The target is Group-specific protein from Bacillaceae, and the binder is a nanobody, with residues numbered sequentially along each chain.

Target sequence: MLNSLPKEVKISVTRSISSAFEKYMESIQWDEQTYAIDQFLAYWRTYAEENASWFRQLDDEIKRDPRFHEELAEKINDVIEKILNEPPTEQEIRTLNELIGRLGVDDIDYTCKMEAKYHIRRLTEQETGRRSQNGKQ

Starting nanobody sequence: QVQLVESGGGLVQAGGSLRLSCAASGFRFVFLSMAWYRQAPGKEREWVAAINGLGTSTKYADSVKGRFTISRDNAKNTVYLQMNSLKPEDTAVYYCYVKKFKDYWGQGTQVTVSA

Co-folded model of the target and the binder:
């Protein structure tokens, strides 16, 4: 089912999973106690319906097939596993440590590159927000 | 620092059951895949079972499928290996494993299955 699709479609599947996972994890602030696999899967389905032409073009019979769901679940798990195992670069680590030091916040136990980049964005916005003009909304 | 502490090993007769535990600390447990490996005397360490982090998927070596079950309790930061229908061939030191940028191993717990 999924495994028989063209290579370009398989790449698009991987990208949709990666993008949806990043947005979902950001929406829950990478809080491990908030994470729920069924919430992520619902988020990803909505994301795919809105953003993935390959998903919209699949026959409804294929979308309901248990084999397709099984293969898709395996692909989702593989993509998430790869994301969670990728270490940040040395530059990302230095950038994050500098932000932590400048802001005087507690050290951060990030899991992977994606989470480290999330914290870099978060702390950069926190630092910029402290310097925001009066009356800004 | 990452720490993995196995427990629950022991001596059991063939056909019996054991439940191994691995208490994990020093990392955010929910996000990382956990695995069990085993090493029998004179043999190389071999993979037994794995459970993915956020995906909650399980995988097993062919030699243990249908007999062993891996599970995790995220509230307790603990991974389990339920071993049923044990055979003498299952005799080994069992190791808990996680990768967080590099490999981390527990000290191991001995499982001995007598005929």
């Amino acid at each position: 089912m999924l495994n028989s699709l063209p290579k370009e479609v398989k790449i698009s599947v991987t990208r949709s999973i990666s993008s949806a996972f990043e947005k979902y994890m950001e929406s829950i602030q990478w809080d491990e106690q908030t994470y729920a696999i069924d919430q992520f899967l619902a988020y990803w389905r909505t994301y795919a319906e809105e953003n993935a032409s390959w998903f919209r073009q699949l026959d409804d019979e294929i979308k309901r097939d248990p084999r397709f769901h099984e293969e898709l679940a395996e692909k989702i798990n593989d993509v998430i596993e790869k994301i969670l195992n990728e270490p940040p670069t040395e530059q990302e680590i230095r950038t994050l440590n500098e932000l932590i030091g400048r802001l005087g916040v507690d050290d951060i136990d990030y899991t992977c590159k994606m989470e480290a980049k999330y914290h870099i964005r978060r702390l950069t916005e926190q630092e910029t927000g402290r310097r925001s003009q009066n009356g800004k909304q | 620092q990452v720490q993995l502490v196995e427990s629950g090993g022991g001596l059991v007769q063939a056909g019996g059951s054991l439940r191994l535990s691995c208490a994990a600390s020093g990392f955010r447990f929910v996000f990382l895949s956990m695995a069990w490996y085993r090493q029998a005397p004179g043999k190389e360490r071999e993979w037994v079972a794995a459970i993915n982090g956020l995906g909650t998927s399980t995988k097993y070596a062919d030699s243990v499928k249908g007999r062993f079950t891996i599970s995790r309790d995220n509230a307790k930061n603990t991974v389990y290996l339920q071993m049923n229908s044990l055979k003498p061939e299952d005799t080994a030191v069992y190791y808990c494993y996680v990768k967080k940028f590099k490999d981390y191993w527990g000290q191991g717990t001995q499982v001995t299955v007598s005929a």

The structures and the effects on binding described here are all computed estimates, and none has been tested in the laboratory.

Round 1: what do L32W in CDR1 and N52Y in CDR2 do to the starting design, which is the best design so far? L32 makes only slight contact with the target's L84 and T111. N52 sits just as lightly near the target's N77 and E81.

Result: the double variant is expected to be a much stronger binder, so both substitutions are carried forward. W32 now rests firmly against L84 and T111, and Y52 does the same against N77 and E81. The likely reason is size, since two large aromatic side chains cover target surface that the smaller ones hardly reached. The round can't say which matters more.

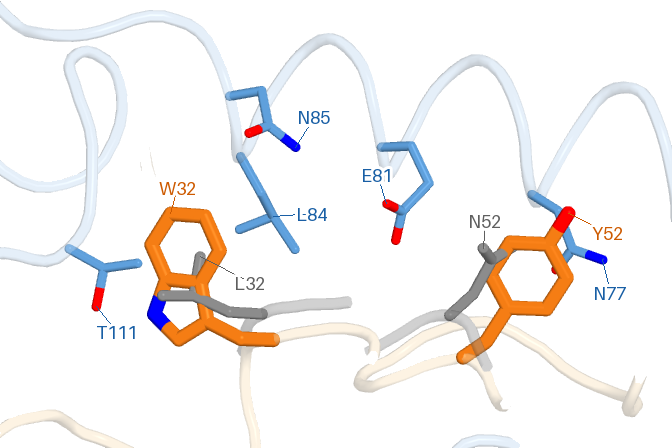
L32W and N52Y near the target's N77, E81, L84, N85 and T111, with old side chains in gray, new ones in orange and target residues in blue. Dashes in these pictures mark polar contacts in a single prediction; the description keeps to bonds found in a majority of the models.

Round 2: can the binder do without two of its larger side chains, with R28G in CDR1 and Y52G in CDR2? R28 forms salt bridges with the target's E32 and E115, and its side chain hydrogen-bonds to T111 and to the backbone of W30 and D109. Y52 lies against N77 and E81.

Result: this variant is expected to be a much weaker binder, and the best design so far stays as it was. The model gives no reliable placement for it, so its new contacts can't be read. Glycine has no side chain, so the charge of R28 and the ring of Y52 are both gone, which probably explains the loss. Their separate shares are unknown.

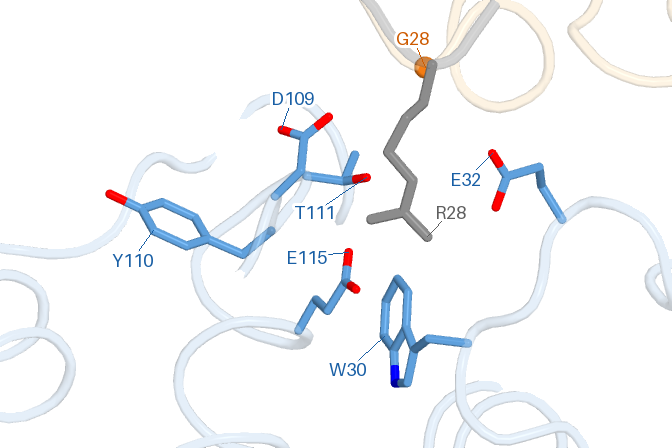
R28G, laid onto the earlier design's pose, near the target's W30, E32, D109, Y110, T111 and E115.

Round 3: what if two hydrophobic side chains change shape, with F31I in CDR1 and L54F in CDR2? F31 touches the target's M25, W30, E32 and T111. L54 nestles among F21, Y35, I80 and L84, and its backbone hydrogen-bonds to Y35.

Result: the pair is expected to be a weaker binder and is set aside. I31 loses M25 and W30 but reaches L84. F54 touches more residues than L54 did, adding M25 and E32, yet its backbone hydrogen bond to Y35 is gone. That loss may contribute, though the contacts don't settle which substitution does the harm.

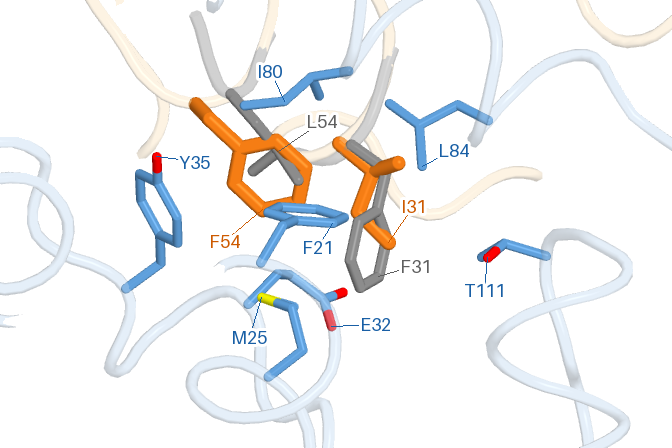
F31I and L54F near the target's F21, M25, E32, Y35, I80, L84 and T111.

Round 4: how do S33R in CDR1 and T56I in CDR2 fare? S33 hydrogen-bonds to the target's E81. T56 touches I37, and its backbone hydrogen-bonds to N77.

Result: the new design is expected to be a stronger binder, and it becomes the best design so far. I56 keeps the backbone hydrogen bond and now also meets L41, A73 and I76. R33 lies along E81. A greasy side chain suits this hydrophobic pocket, and a positive one suits an acidic neighbor, so both may help, but they were never separated.

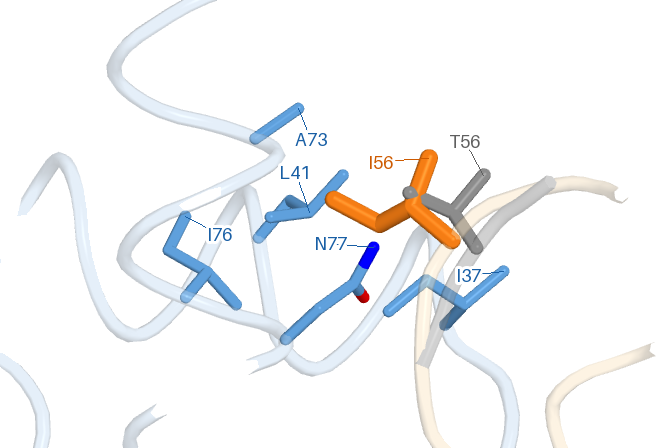
T56I near the target's I37, L41, A73, I76 and N77.

Round 5: what happens with F31L in CDR1 and K100D in CDR3? F31 still touches the target's M25, W30, E32 and T111, while K100 only grazes N85.

Result: the variant is expected to be a much weaker binder, and neither substitution is kept. L31 holds on to E32 alone, and D100 still only grazes N85. Elsewhere, R28 loses its hydrogen bond to T111, and the backbone of F101 loses its bond to N85. One plausible cause is charge, because K100D puts a negative side chain near a target surface that is already rich in acidic residues.

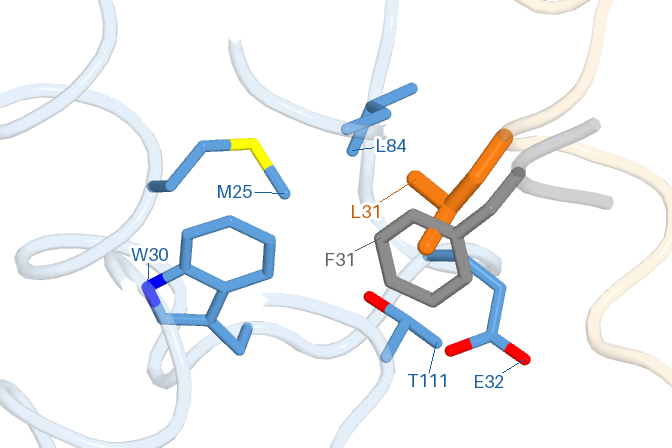
F31L near the target's M25, W30, E32, L84 and T111.

Round 6: how does CDR2 respond to Y52P and G55I together? Y52 lies against the target's N77 and E81. G55 comes only lightly near I37 and N77.

Result: this pair is expected to be a much weaker binder, so the best design so far is unchanged. P52 keeps N77 but loses E81. I55 gains I37, F40, L41, I76 and N77, while the neighboring I56 gives up L41, A73 and I76. It looks as though the bulk at 55 takes space that I56 was using, so one contact is traded for another.

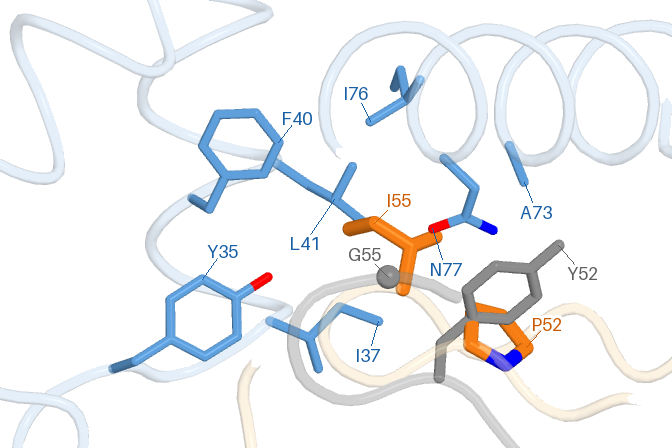
Y52P and G55I near the target's Y35, I37, F40, L41, A73, I76 and N77.

Round 7: does the binder need the hydroxyl of Y52, and the lysine at 99? The substitutions are Y52F in CDR2 and K99P in CDR3. Y52 rests on the target's N77 and E81, and K99 is only marginally close to N85.

Result: the variant is expected to be a much weaker binder and is dropped. F52 touches the same two residues as Y52. The backbone of F101, however, loses its hydrogen bond to N85, and its side chain loses E86. Proline is rigid and may disturb CDR3, but the missing hydroxyl could matter as well.

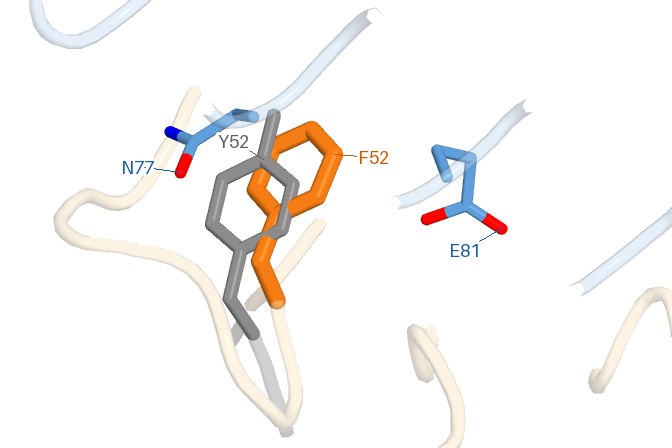
Y52F near the target's N77 and E81.

Round 8: what if position 52 becomes aliphatic and the proline moves one place along, with Y52L in CDR2 and K100P in CDR3? Y52 covers the target's N77 and E81, and K100 is a marginal neighbor of N85.

Result: much weaker binding is expected, and the best design so far stands. The whole binder shifts on the target. L52 now meets A73, E74 and N77, and R28 loses its hydrogen bonds to T111 and to the backbone of W30. Weakening that charged anchor probably costs binding, though which substitution causes the shift is unclear.

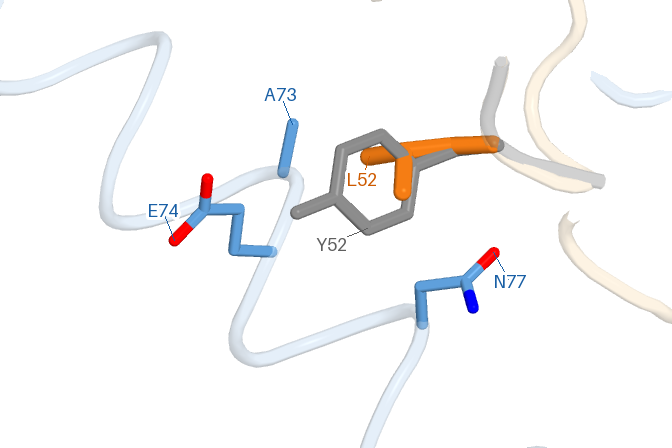
Y52L near the target's A73, E74 and N77, with the old binder laid onto the new pose.

Round 9: how does Y52L behave beside a large aromatic residue, with G55Y next to it in CDR2? As before, Y52 touches the target's N77 and E81, and G55 is lightly placed near I37 and N77.

Result: this variant too is expected to be a much weaker binder, and it is not kept. L52 reaches only N77. Y55 settles against I37, L41, A73 and N77, while I56 loses I37 and L41. As with isoleucine at 55, the larger side chain seems to compete with I56 for the same pocket.

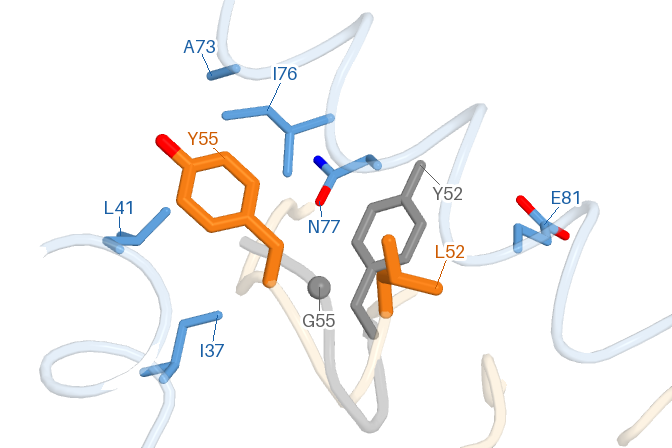
Y52L and G55Y near the target's I37, L41, A73, I76, N77 and E81.

Round 10: with Y52 left in place, what do G55F and K59W do in CDR2? G55 has light contact with the target's I37 and N77, and K59 forms a salt bridge with E74.

Result: the pair is expected to be a much weaker binder, and the best design so far remains. F55 touches I37, N77 and I80, and W59 lies against E74 without a salt bridge. Nearby, Y52 loses E81, L54 loses L84 and I56 loses I37. Crowding from the added bulk is a fair guess, and the lost positive charge may add to it.

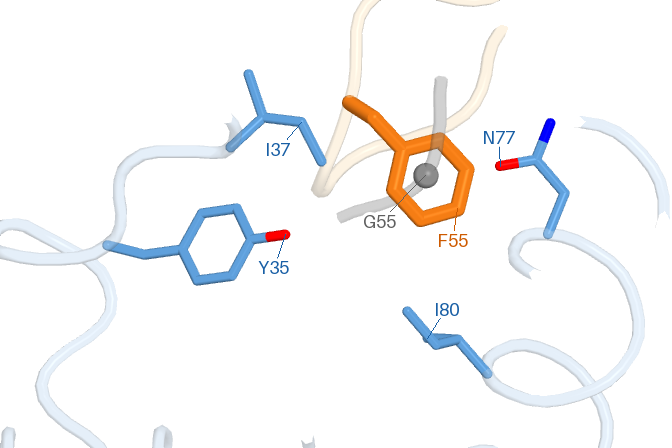
G55F near the target's Y35, I37, N77 and I80.

Round 11: can smaller or uncharged polar groups replace two positive ones, with R28S in CDR1 and K59Y in CDR2? R28 bridges to the target's E32 and E115 and hydrogen-bonds to T111 and to the backbone of W30 and D109. K59 pairs with E74.

Result: the variant is expected to be a much weaker binder, and both substitutions are discarded. S28 is left with only faint contact with E32 and T111, while Y59 hydrogen-bonds to N77. Serine is short and neutral, so it can't replace arginine's salt bridges, which is the likeliest source of the loss.

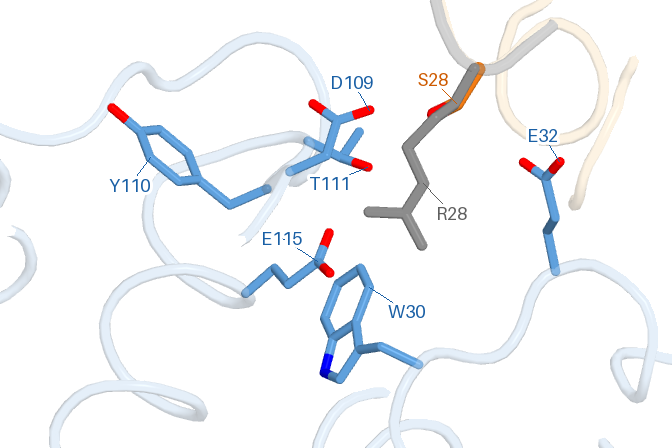
R28S near the target's W30, E32, D109, Y110, T111 and E115.

Round 12: what about closer relatives in CDR2, I56M and K59R? I56 fills the space between the target's I37, L41, A73 and I76, with a backbone hydrogen bond to N77. K59 has its salt bridge with E74.

Result: the variant is expected to bind about as well as the best design so far, which is kept. M56 reproduces every contact of I56, as fits another hydrophobic side chain of similar size. R59 keeps the positive charge but sits only loosely by E74 and N77, so that salt bridge may not be worth much.

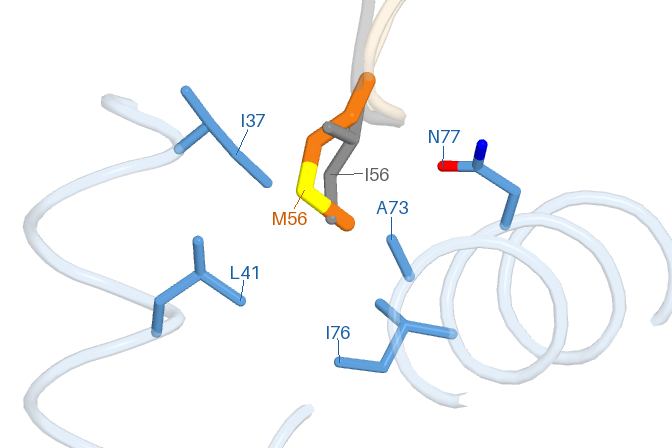
I56M near the target's I37, L41, A73, I76 and N77.

Round 13: do more polar aromatic rings work, with F31Y in CDR1 and F101H in CDR3? F31 touches the target's M25, W30, E32 and T111. F101 lies against N85, E86 and P87, and its backbone hydrogen-bonds to N85.

Result: a weaker binder is expected, and the substitutions are not carried forward. Y31 gains a hydrogen bond to the backbone of W30 but loses M25. H101 gains hydrogen bonds to the backbone of N85 and T111 but loses E86. Perhaps the added polarity costs more than the new bonds return, though the contacts alone don't prove it.

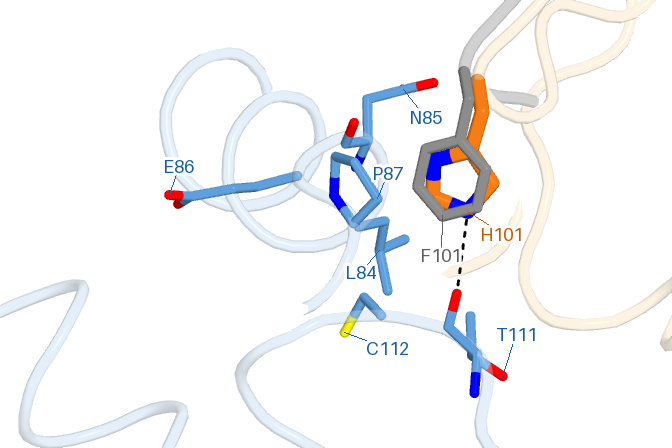
F101H near the target's L84, N85, E86, P87, T111 and C112.

Round 14: could an aromatic residue stand in for the arginine, with R28Y in CDR1 and F101L in CDR3? R28 holds the target's E32 and E115 through salt bridges, and F101 covers N85, E86 and P87.

Result: the pair is expected to be a much weaker binder, so the best design so far is untouched. The model can't place this variant reliably, and no new contacts can be read from it. Tyrosine is large but carries no positive charge, so the loss of the salt bridges is a reasonable suspect. F101L may share the blame.

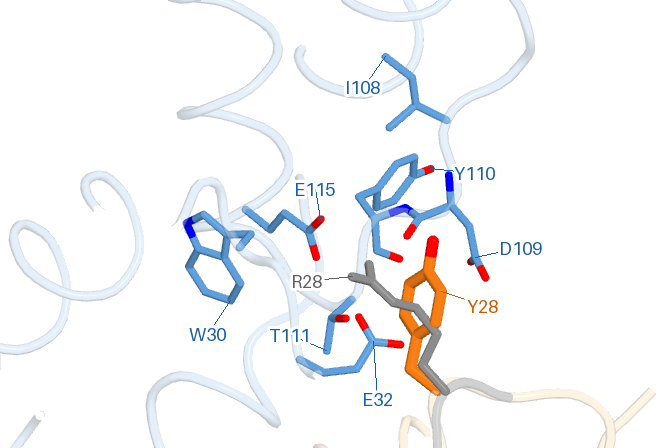
R28Y, laid onto the earlier design's pose, near the target's W30, E32, I108, D109, Y110, T111 and E115.

Round 15: how does F31I do when its partner is K99N in CDR3? F31 meets the target's M25, W30, E32 and T111, and K99 has only marginal contact with N85.

Result: the variant is expected to be neither stronger nor weaker to any clear degree, and the best design so far is retained. I31 touches E32, L84 and T111, and N99 is as marginal as K99 was. The salt bridge between K59 and E74 disappears without a clear penalty. Isoleucine is still hydrophobic, which may be enough at position 31.

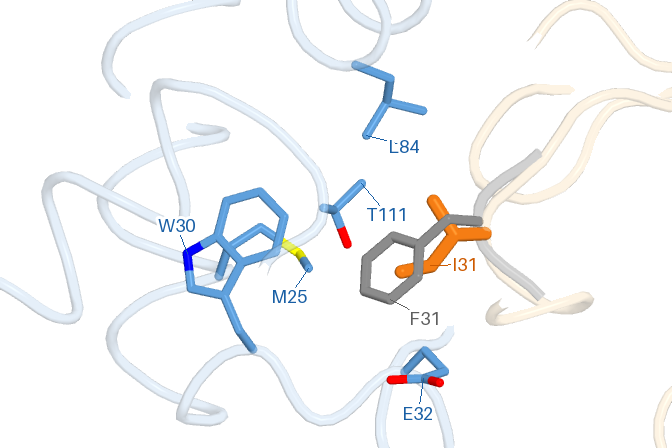
F31I near the target's M25, W30, E32, L84 and T111.

Round 16: what do a larger ring and a smaller aliphatic group do, with Y52W in CDR2 and F101L in CDR3? Y52 lies on the target's N77 and E81. F101 touches N85, E86 and P87, with its backbone bonded to N85.

Result: the variant is expected to be a much weaker binder and goes no further. W52 keeps N77 but not E81. L101 keeps only P87, and the backbone hydrogen bond to N85 is lost. Leucine's smaller, non-aromatic side chain probably covers this edge less well, but W52 may be at fault too.

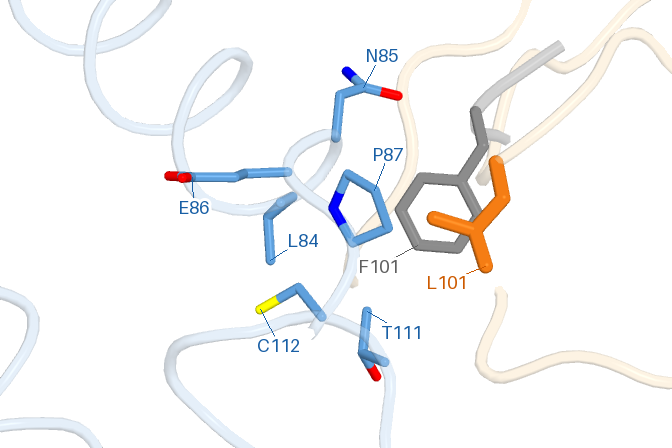
F101L near the target's L84, N85, E86, P87, T111 and C112.

Round 17: what happens when F31L is paired with K100R in CDR3, which keeps the positive charge? F31 has its usual contacts with the target's M25, W30, E32 and T111, and K100 is barely within reach of N85.

Result: binding is expected to be about as strong as before, so the best design so far stays. L31 touches only E32, and R100 is still at the margin by N85. Since F31L appears here without a clear loss, the aspartate at 100 becomes the likelier culprit in round 5, in keeping with the charge argument.

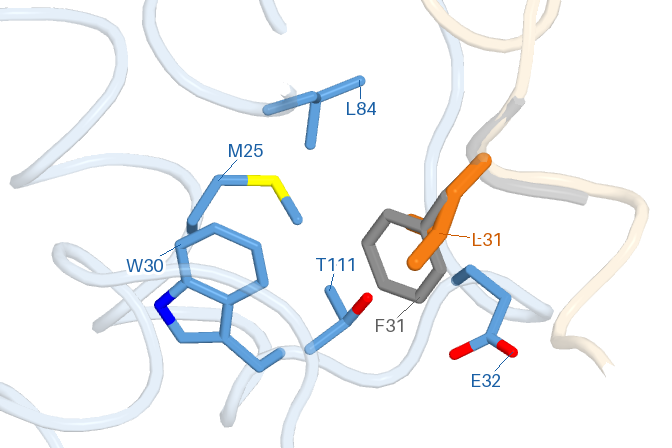
F31L near the target's M25, W30, E32, L84 and T111.

The overall best is therefore the design from round 4, which carries L32W, N52Y, S33R and T56I. It is expected to be a much stronger binder than the starting design.

Final nanobody sequence: QVQLVESGGGLVQAGGSLRLSCAASGFRFVFWRMAWYRQAPGKEREWVAAIYGLGISTKYADSVKGRFTISRDNAKNTVYLQMNSLKPEDTAVYYCYVKKFKDYWGQGTQVTVSA

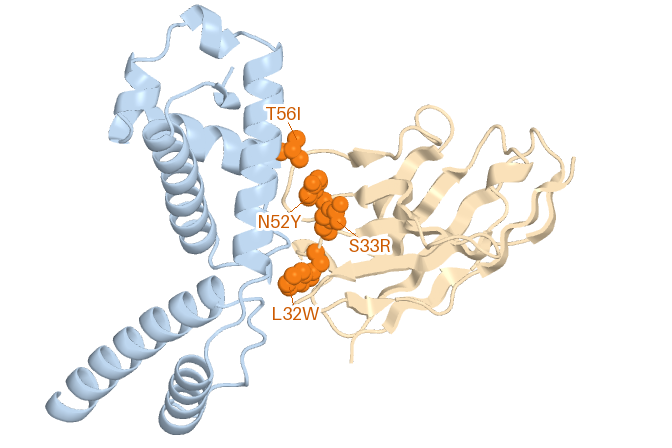
The whole final complex, with the target in pale blue, the binder in pale orange and the side chains that differ from the start as orange spheres.

What does this target want from a binder? At position 28, the predictions favor arginine, facing the target's acidic E32 and E115. Glycine, serine and tyrosine all come out much weaker there, though always with a second substitution. At 52 they favor tyrosine over N77 and E81. Glycine, proline, phenylalanine, leucine and tryptophan all do badly, again never alone.

Position 56 calls for a medium-sized hydrophobic side chain among I37, L41, A73 and I76, and isoleucine and methionine look interchangeable. Position 55 is best left as glycine, since isoleucine, tyrosine and phenylalanine each coincide with lost contacts at I56 and much weaker predicted binding. Position 101 favors phenylalanine over histidine or leucine, and 54 probably favors leucine over phenylalanine.

Position 31 is more forgiving, and isoleucine or leucine can serve there. At 59, arginine is tolerated in place of lysine, while tryptophan and tyrosine appear only in much weaker variants. W32 and R33 arrived in the two successful rounds and were not varied afterward, so their individual value is open. Across the surface, the predictions favor positive charge facing the acidic residues, and they advise against placing negative charge at 100 or proline at 99 or 100.